Q: The target is a putative cold-shock DNA-binding protein, and the binder is an 88-residue minibinder.

Target sequence: MPTGTVKFFNEDKGFGFITPENGGTDVFVHVSALQRGGTLKEGQKVSYELGQDRKTGKSKAENVSAL

Starting design: QLGYSKEEAAEKVLNILKATRGDQAAALREIRKLERASSKEGKRIVKVIIDDPKGMLTVLNDDVKKGASAQTILDNLELAANAEEENQ

Structure prediction before any mutation:
């Protein structure tokens, strides 16, 4: 299961990016992917799944949970 | 179409980030010029950075250091632009 750390999260715009623990480029996360709702904060450790955005087909985080 | 396409704008963002080497103020100055020179779709992508420069430039500079392509930059900016429209 992929894990990472929130690099930033813009609550007003509803998105942020996750730095993968194993390296690689940052992963986009939308507020709707949070399993328990709410928000994320910079530095928060999370687990997530790699999925695809329905609109664009591009990789993004899904089923995101705080660790 | 008039101005840089979203694909061209993303390529120019990559080149700006490489040239400015993590200097966020310098990068933002060049990105504002790029936004003015871009088509409607290019402006949409670039405004993601202008609207939150500290957060976005931190992400993008780190991704460029990791070897991100212009396509990766475009993908992430487009996802962010779509999210901004949905969260109005």
């Amino acid at each position: 299961m992929p894990t990472g750390t929130v690099k930033f999260f813009n609550e007003d715009k509803g998105f942020g990016f996750i730095t993968p623990e194993n390296g690689g480029t940052d992963v986009f996360v939308h507020v709707s992917a949070l399993q328990r709702g709410g928000t994320l904060k910079e530095g928060q450790k999370v687990s997530y799944e790699l999925g695809q955005d329905r609109k664009t087909g591009k990789s993004k985080a899904e089923n995101v949970s705080a660790l | 179409q008039l101005g840089y396409s979203k694909e061209e704008a993303a390529e120019k963002v990559l080149n700006i980030l490489k040239a400015t080497r993590g200097d966020q103020a310098a990068a933002l100055r060049e990105i504002r010029k790029l936004e003015r020179a871009s088509s409607k779709e290019g402006k949409r992508i670039v405004k993601v950075i202008i609207d939150d420069p500290k957060g976005m430039l931190t992400v993008l500079n780190d991704d460029v250091k990791k070897g991100a392509s212009a396509q990766t930059i475009l993908d992430n900016l487009e996802l962010a632009a779509n999210a901004e429209e949905e969260n109005q």

How does this design sit on the target?

A: Its fourth and fifth helices cover a patch of aromatic side chains on the target's strands. Binder M56 and V59 lie over target F8 and F17, binder A80 and A83 over target F15, and binder L79 against target F28. Salt bridges surround this patch, joining binder D62 to target K7, binder K66 to target D26, binder D75 to target K58, and binder D51 and E84 to target K13. Every structure and binding effect described here is a computed prediction, not a measurement.

Q: The first round is D63->Q, in the binder's fourth helix. What happens?

A: It is predicted to diminish binding. The aspartate rests against target T25 and D26 and hydrogen-bonds to the D26 backbone, despite their like charges. The longer glutamine removes that repulsion but loses the bond and only grazes the target, apparently a poor trade.

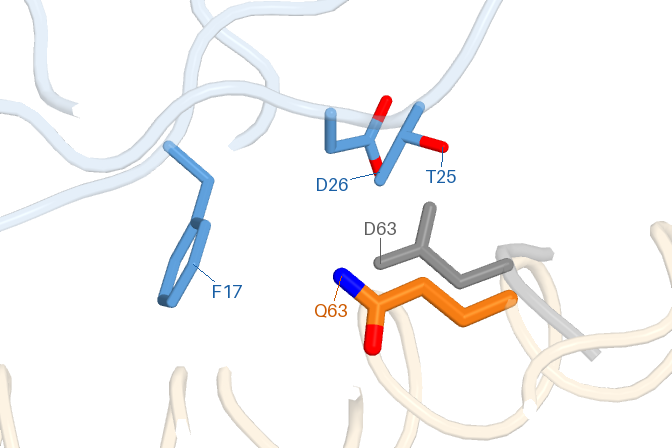
Binder D63->Q beside target F17, T25 and D26, with the old side chain gray, the new one orange and the target's residues blue. In every panel, a dashed line is a polar contact in that particular model; the text counts only contacts that most of the models share.

Q: What about D63->N at the same position?

A: Predicted binding is about unchanged. Asparagine is close to aspartate in size and keeps the hydrogen bond to the backbone of target D26 while shedding the charge. That brings no clear gain here, and the starting design remains the current lead.

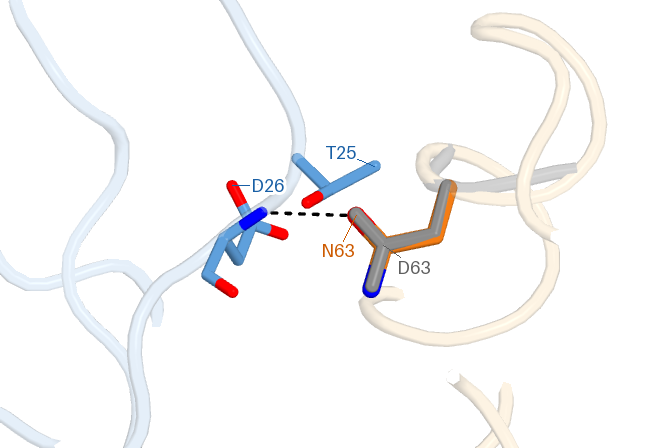
Binder D63->N beside target T25 and D26.

Q: How does L79->Y, in the fifth helix, fare?

A: The prediction is diminished binding. Leucine sits against target F28, D53 and K58. Tyrosine keeps those neighbours, reaches target K60 and hydrogen-bonds to the backbone of target K58 and S59, so the contacts alone don't explain the loss.

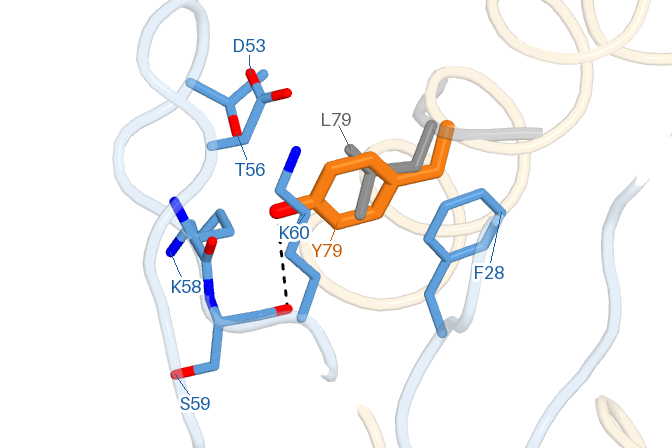
Binder L79->Y among target F28, D53, K58, S59 and K60.

Q: And D75->M, a turn earlier in that helix?

A: This mutation is predicted to diminish binding sharply. Methionine lies against target T56 and K58, but it cannot replace the aspartate's salt bridge to K58. The size of the drop suggests that this charge pair matters a great deal.

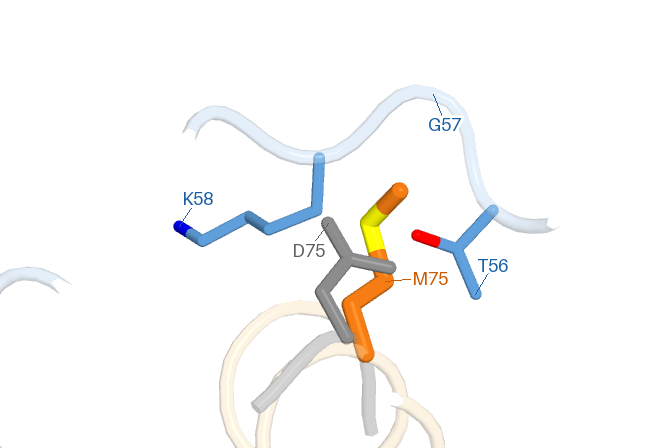
Binder D75->M near target T56, G57 and K58.

Q: What does A80->P do?

A: It diminishes predicted binding. Alanine touches target F15, and proline also reaches target F17 and F28. However, proline lacks the backbone amide hydrogen a helix relies on and may distort the fifth helix. Farther off, binder D63 loses its bond to the backbone of target D26.

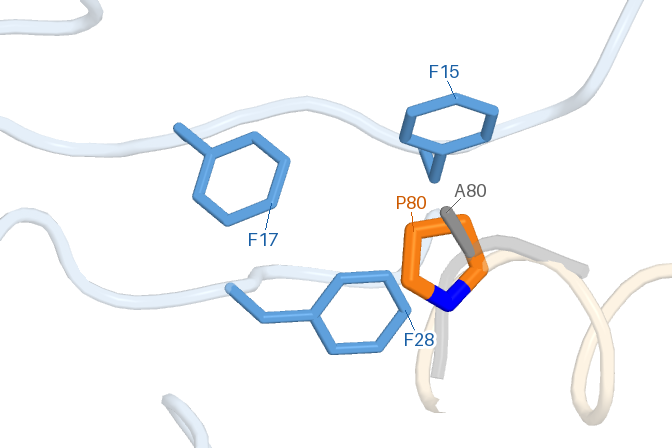
Binder A80->P with target F15, F17 and F28.

Q: Back in the fourth helix, what comes of V59->I?

A: Binding is expected to diminish. Valine nestles among target K7, F8, F17 and D26. Isoleucine loses the D26 contact, and neighbouring binder T58 comes away from target K7. The site may have little room for an extra carbon.

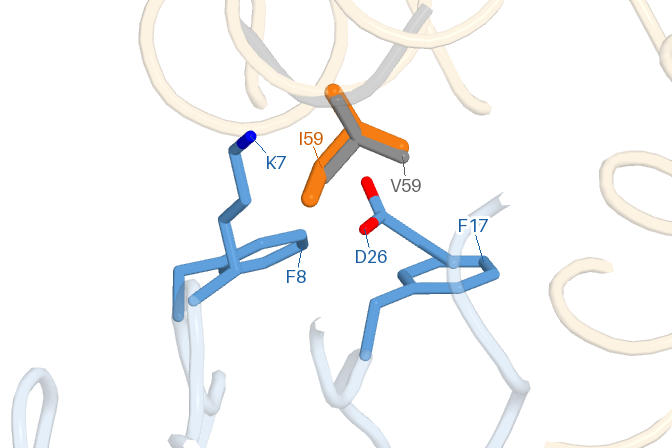
Binder V59->I among target K7, F8, F17 and D26.

Q: The next round combines D63->H/N87->I. What is the result?

A: Predicted binding holds about level. Histidine stays against target T25 but gives up both the hydrogen bond and the repulsion with target D26. At the end of the fifth helix, isoleucine meets target G14 where asparagine met K13. Their separate effects can't be told apart, and neither is kept.

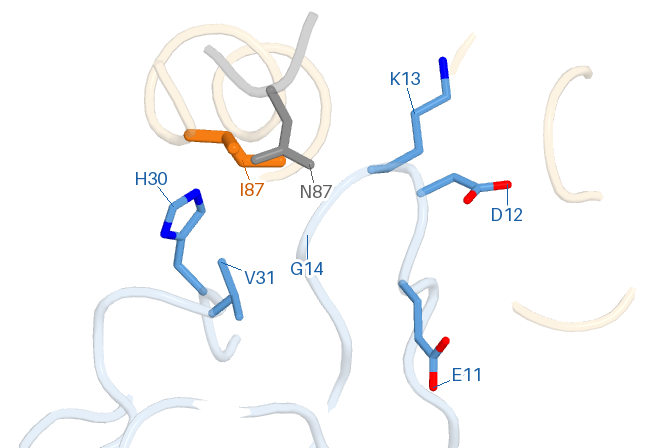
Binder N87->I near target K13, G14 and H30.

Q: What about V48->A/L79->F?

A: Together they are predicted to diminish binding. In the third helix, alanine loses valine's faint touch on target F15. Phenylalanine keeps leucine's partners and adds target S59 and K60, while binder E84 leaves target F15. Either mutation could be responsible, though the result echoes tyrosine at 79.

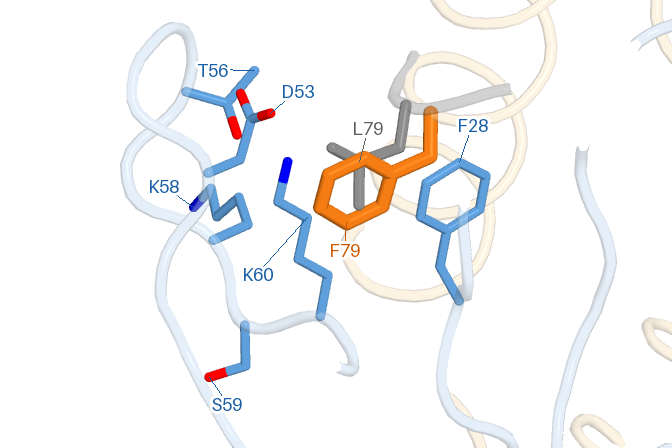
Binder L79->F among target F28, D53, K58, S59 and K60.

Q: And the pair G55->L/L79->Y?

A: Predicted binding diminishes greatly. The binder can't be placed reliably on the target, so there are no new contacts to interpret. Binder G55, in the fourth helix, originally just brushes target F8. Since L79->Y alone costs less, the leucine probably adds to the damage.

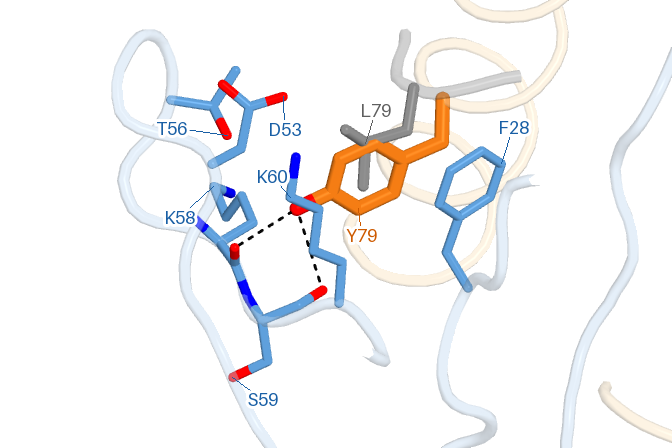
Binder L79->Y, from G55->L/L79->Y, with target F28, D53 and K58.

Q: How does G55->V do by itself?

A: It is predicted to diminish binding. Valine makes fuller contact with target F8 than glycine does, but binder D52 loses its hydrogen bond to target N10, and binder T58 and V59 lose contacts too. The branched side chain may nudge its neighbours out of position.

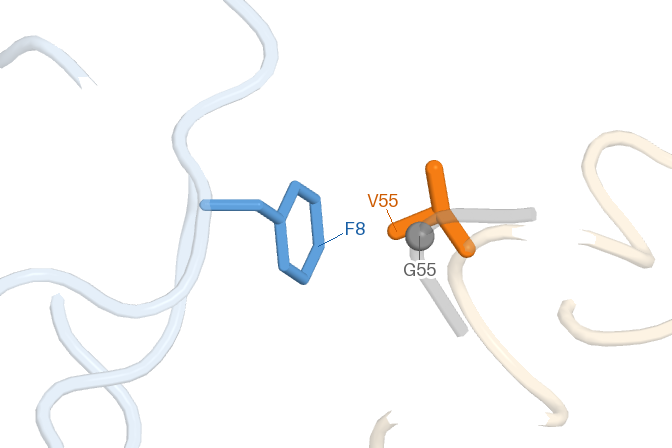
Binder G55->V beside target F8.

Q: What happens with L79->A?

A: Modelled binding diminishes. Alanine still touches target F28 but falls short of target D53 and K58, which suggests that leucine's reach across this site is useful.

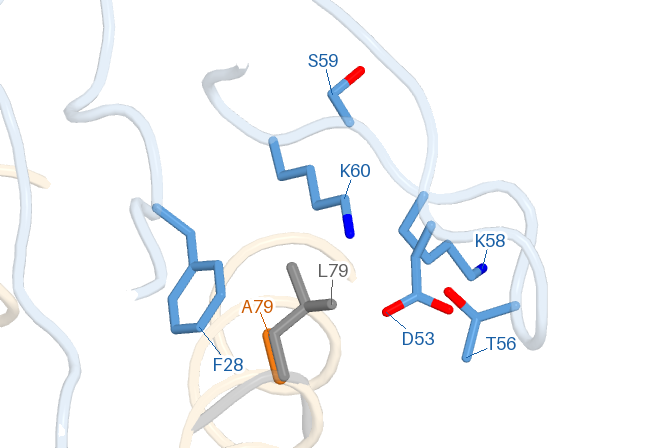
Binder L79->A with target F28, D53 and K58.

Q: What does the round with G55->V/T72->H show?

A: There is little change in predicted binding. Valine again meets target F8, histidine firms up a marginal contact with target T25, and binder N76 gains a hydrogen bond to the backbone of target D26. Against that, binder D51, D52 and M56 lose links to target K13, N10 and F15, respectively. Histidine seems to offset valine's cost, but the pair is not carried forward.

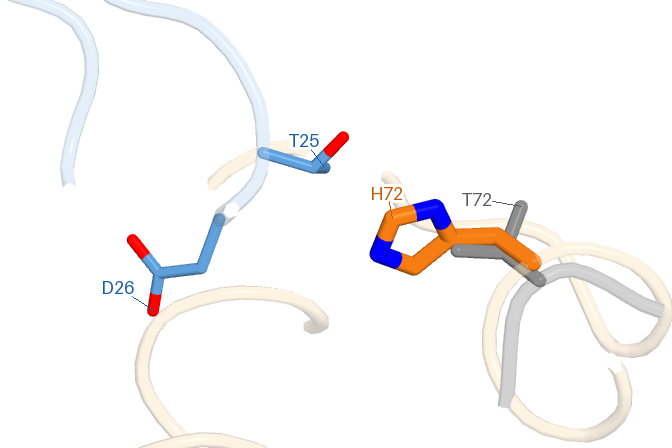
Binder T72->H beside target T25 and D26.

Q: And L79->I?

A: The swap is expected to diminish binding. Isoleucine keeps target F28 and D53 but exchanges K58 for K60, and binder D63 loses its bond to the backbone of target D26. The two side chains are isomers, so shape appears to matter here as well as size.

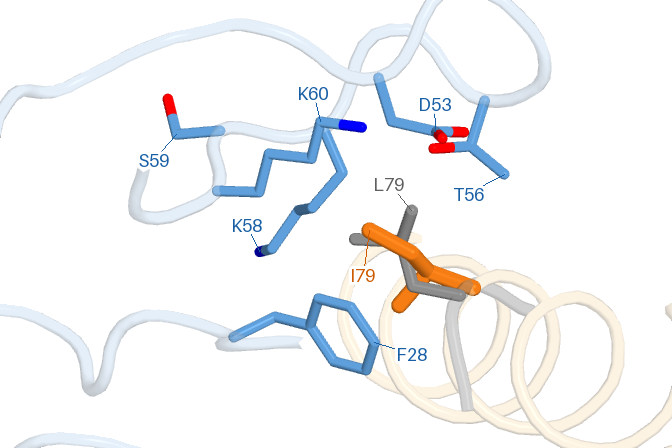
Binder L79->I among target F28, D53, K58 and K60.

Q: How does V59->L/L79->V turn out?

A: It diminishes computed binding. Leucine at 59 keeps the same partners, while valine at 79 retains only target F28. Binder M56 also slips off target F17. The shortened reach at 79 resembles the alanine case, though this round doesn't isolate it.

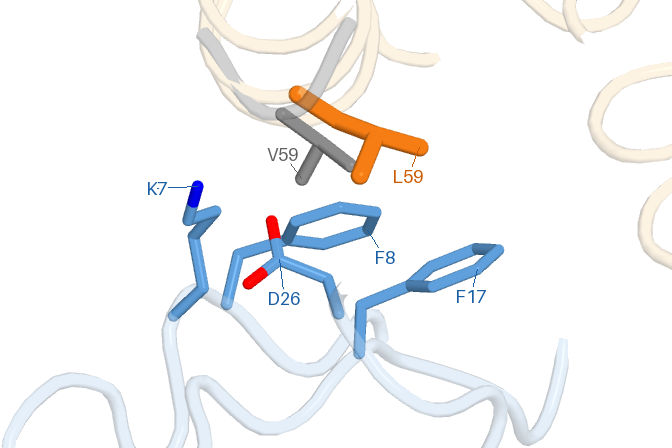
Binder V59->L among target K7, F8, F17 and D26.

Q: What about V46->L/N76->Y?

A: This pair is predicted to boost binding, and the design carrying both becomes the current lead. In the fifth helix, tyrosine keeps asparagine's contact with target F17 and adds a hydrogen bond to the backbone of target D26. A ring with a polar tip plausibly suits the edge of an aromatic patch. Binder position 46, in the third helix, has no lasting target contact before or after, but an effect through the binder's own fold can't be excluded.

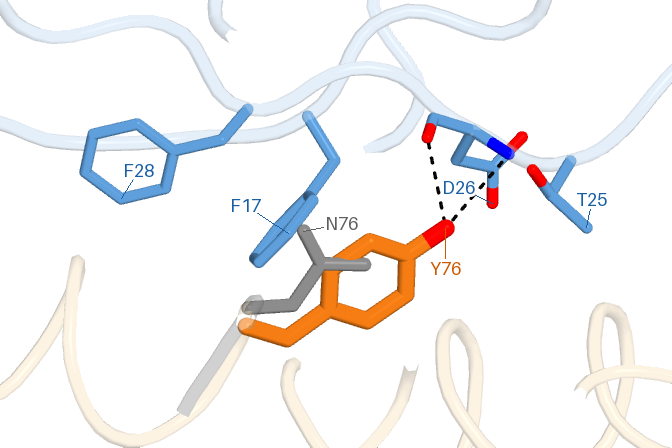
Binder N76->Y with target F17, T25, D26 and F28.

Q: Starting from that lead, what does E84->D do?

A: It leaves predicted binding essentially where it is. The shorter acid still lies against target K13 and keeps the salt bridge, so either length seems to serve. The current lead retains E84.

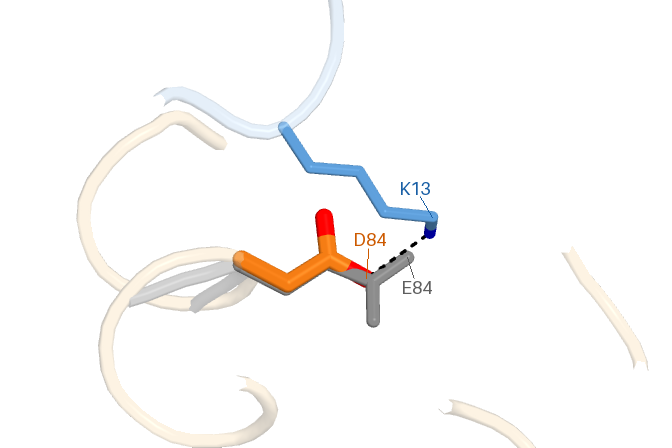
Binder E84->D beside target K13.

Q: And G55->D?

A: A boost in binding is predicted, and the mutation joins the current lead. Aspartate settles against target F8, which glycine only skims, although binder D51 loses its salt bridge to target K13. Valine also reaches F8, so that contact alone can't explain the gain. Unlike valine, aspartate leaves the bond between binder D52 and target N10 intact, which may help, but the two are tried in different leads.

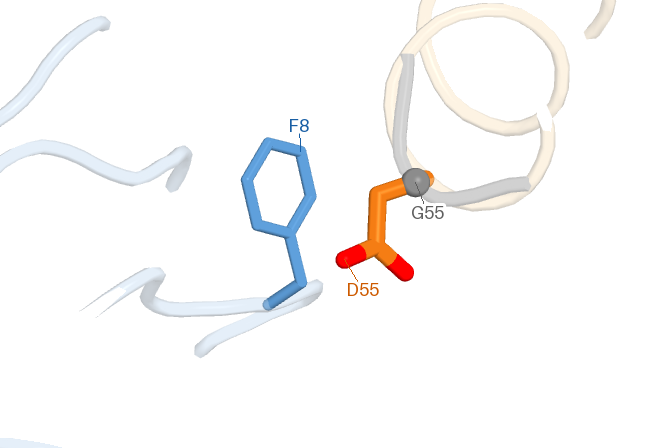
Binder G55->D beside target F8.

Q: What comes of L79->H?

A: Histidine is predicted to diminish binding, so leucine stays. It keeps target F28, D53 and K58, adds K60 and hydrogen-bonds to the backbone of target S59. As with tyrosine, the added contacts give no clear reason for the decline.

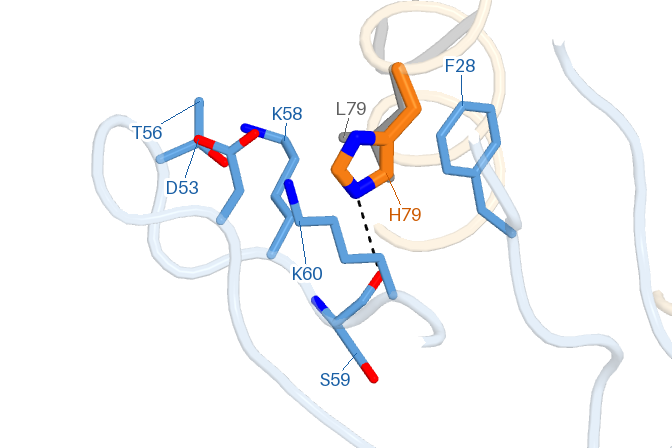
Binder L79->H among target F28, D53, K58, S59 and K60.

Q: How does D63->N fare in the current lead?

A: Here it is predicted to boost binding, and it is kept. Asparagine preserves the bond to the backbone of target D26, removes the like-charge pairing and now also hydrogen-bonds to the D26 side chain. Binder V59 regains its contact with that residue too. The side-chain bond is absent when the same mutation makes little difference in the starting design, so the intervening mutations may position the amide more favorably.

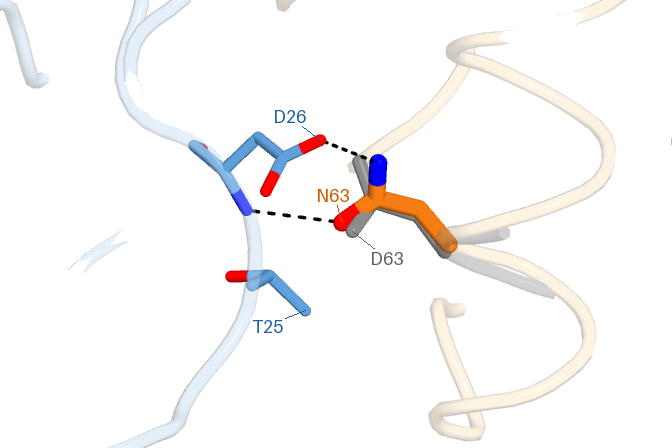
Binder D63->N with target T25 and D26.

Q: Which design is best overall?

A: The one carrying V46->L/G55->D/D63->N/N76->Y. Together these mutations are predicted to boost binding greatly over the start, and the interface is modelled with confidence.

Final design: QLGYSKEEAAEKVLNILKATRGDQAAALREIRKLERASSKEGKRILKVIIDDPKDMLTVLNDNVKKGASAQTILDYLELAANAEEENQ

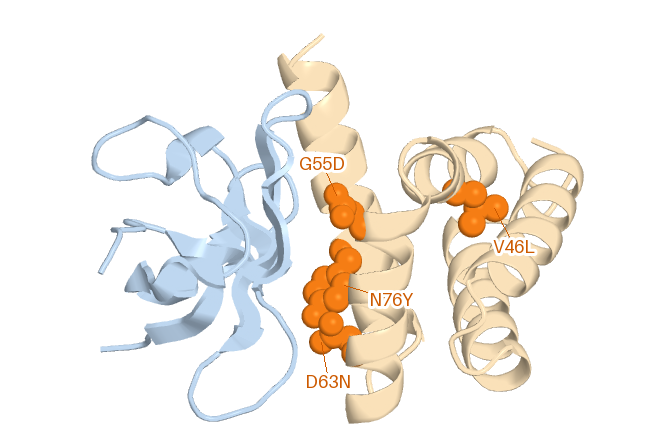
The whole final complex, with the target pale blue, the binder pale orange and the side chains that differ from the start as orange spheres.

Q: So what does this target want from a binder?

A: The predictions favor closely fitted nonpolar side chains over target F8, F15, F17 and F28, supplied by binder M56, V59, L79, A80 and A83. Leucine at 79 does better than every replacement tried, whether smaller, differently branched or aromatic, even those that make more contacts.

Near target D26, they favor neutral hydrogen-bond donors: tyrosine at binder 76, seen only together with L46, and asparagine at binder 63, whose benefit depends on its surroundings. Beside target F8, they favor aspartate at binder 55.

Around the rim, the favored design meets the target's lysines with acids. Binder D75, paired with target K58, has the clearest support, and binder E78 joins it there in the final design. Binder D62 pairs with target K7, and either acid at binder 84 serves target K13. Binder K66 adds a salt bridge to target D26, while binder D52 and E86 hydrogen-bond to target N10 and H30.

The predictions argue against trading the acid at binder 75 for a nonpolar side chain, putting proline at 80, enlarging V59, or placing valine or leucine at 55 without a compensating change.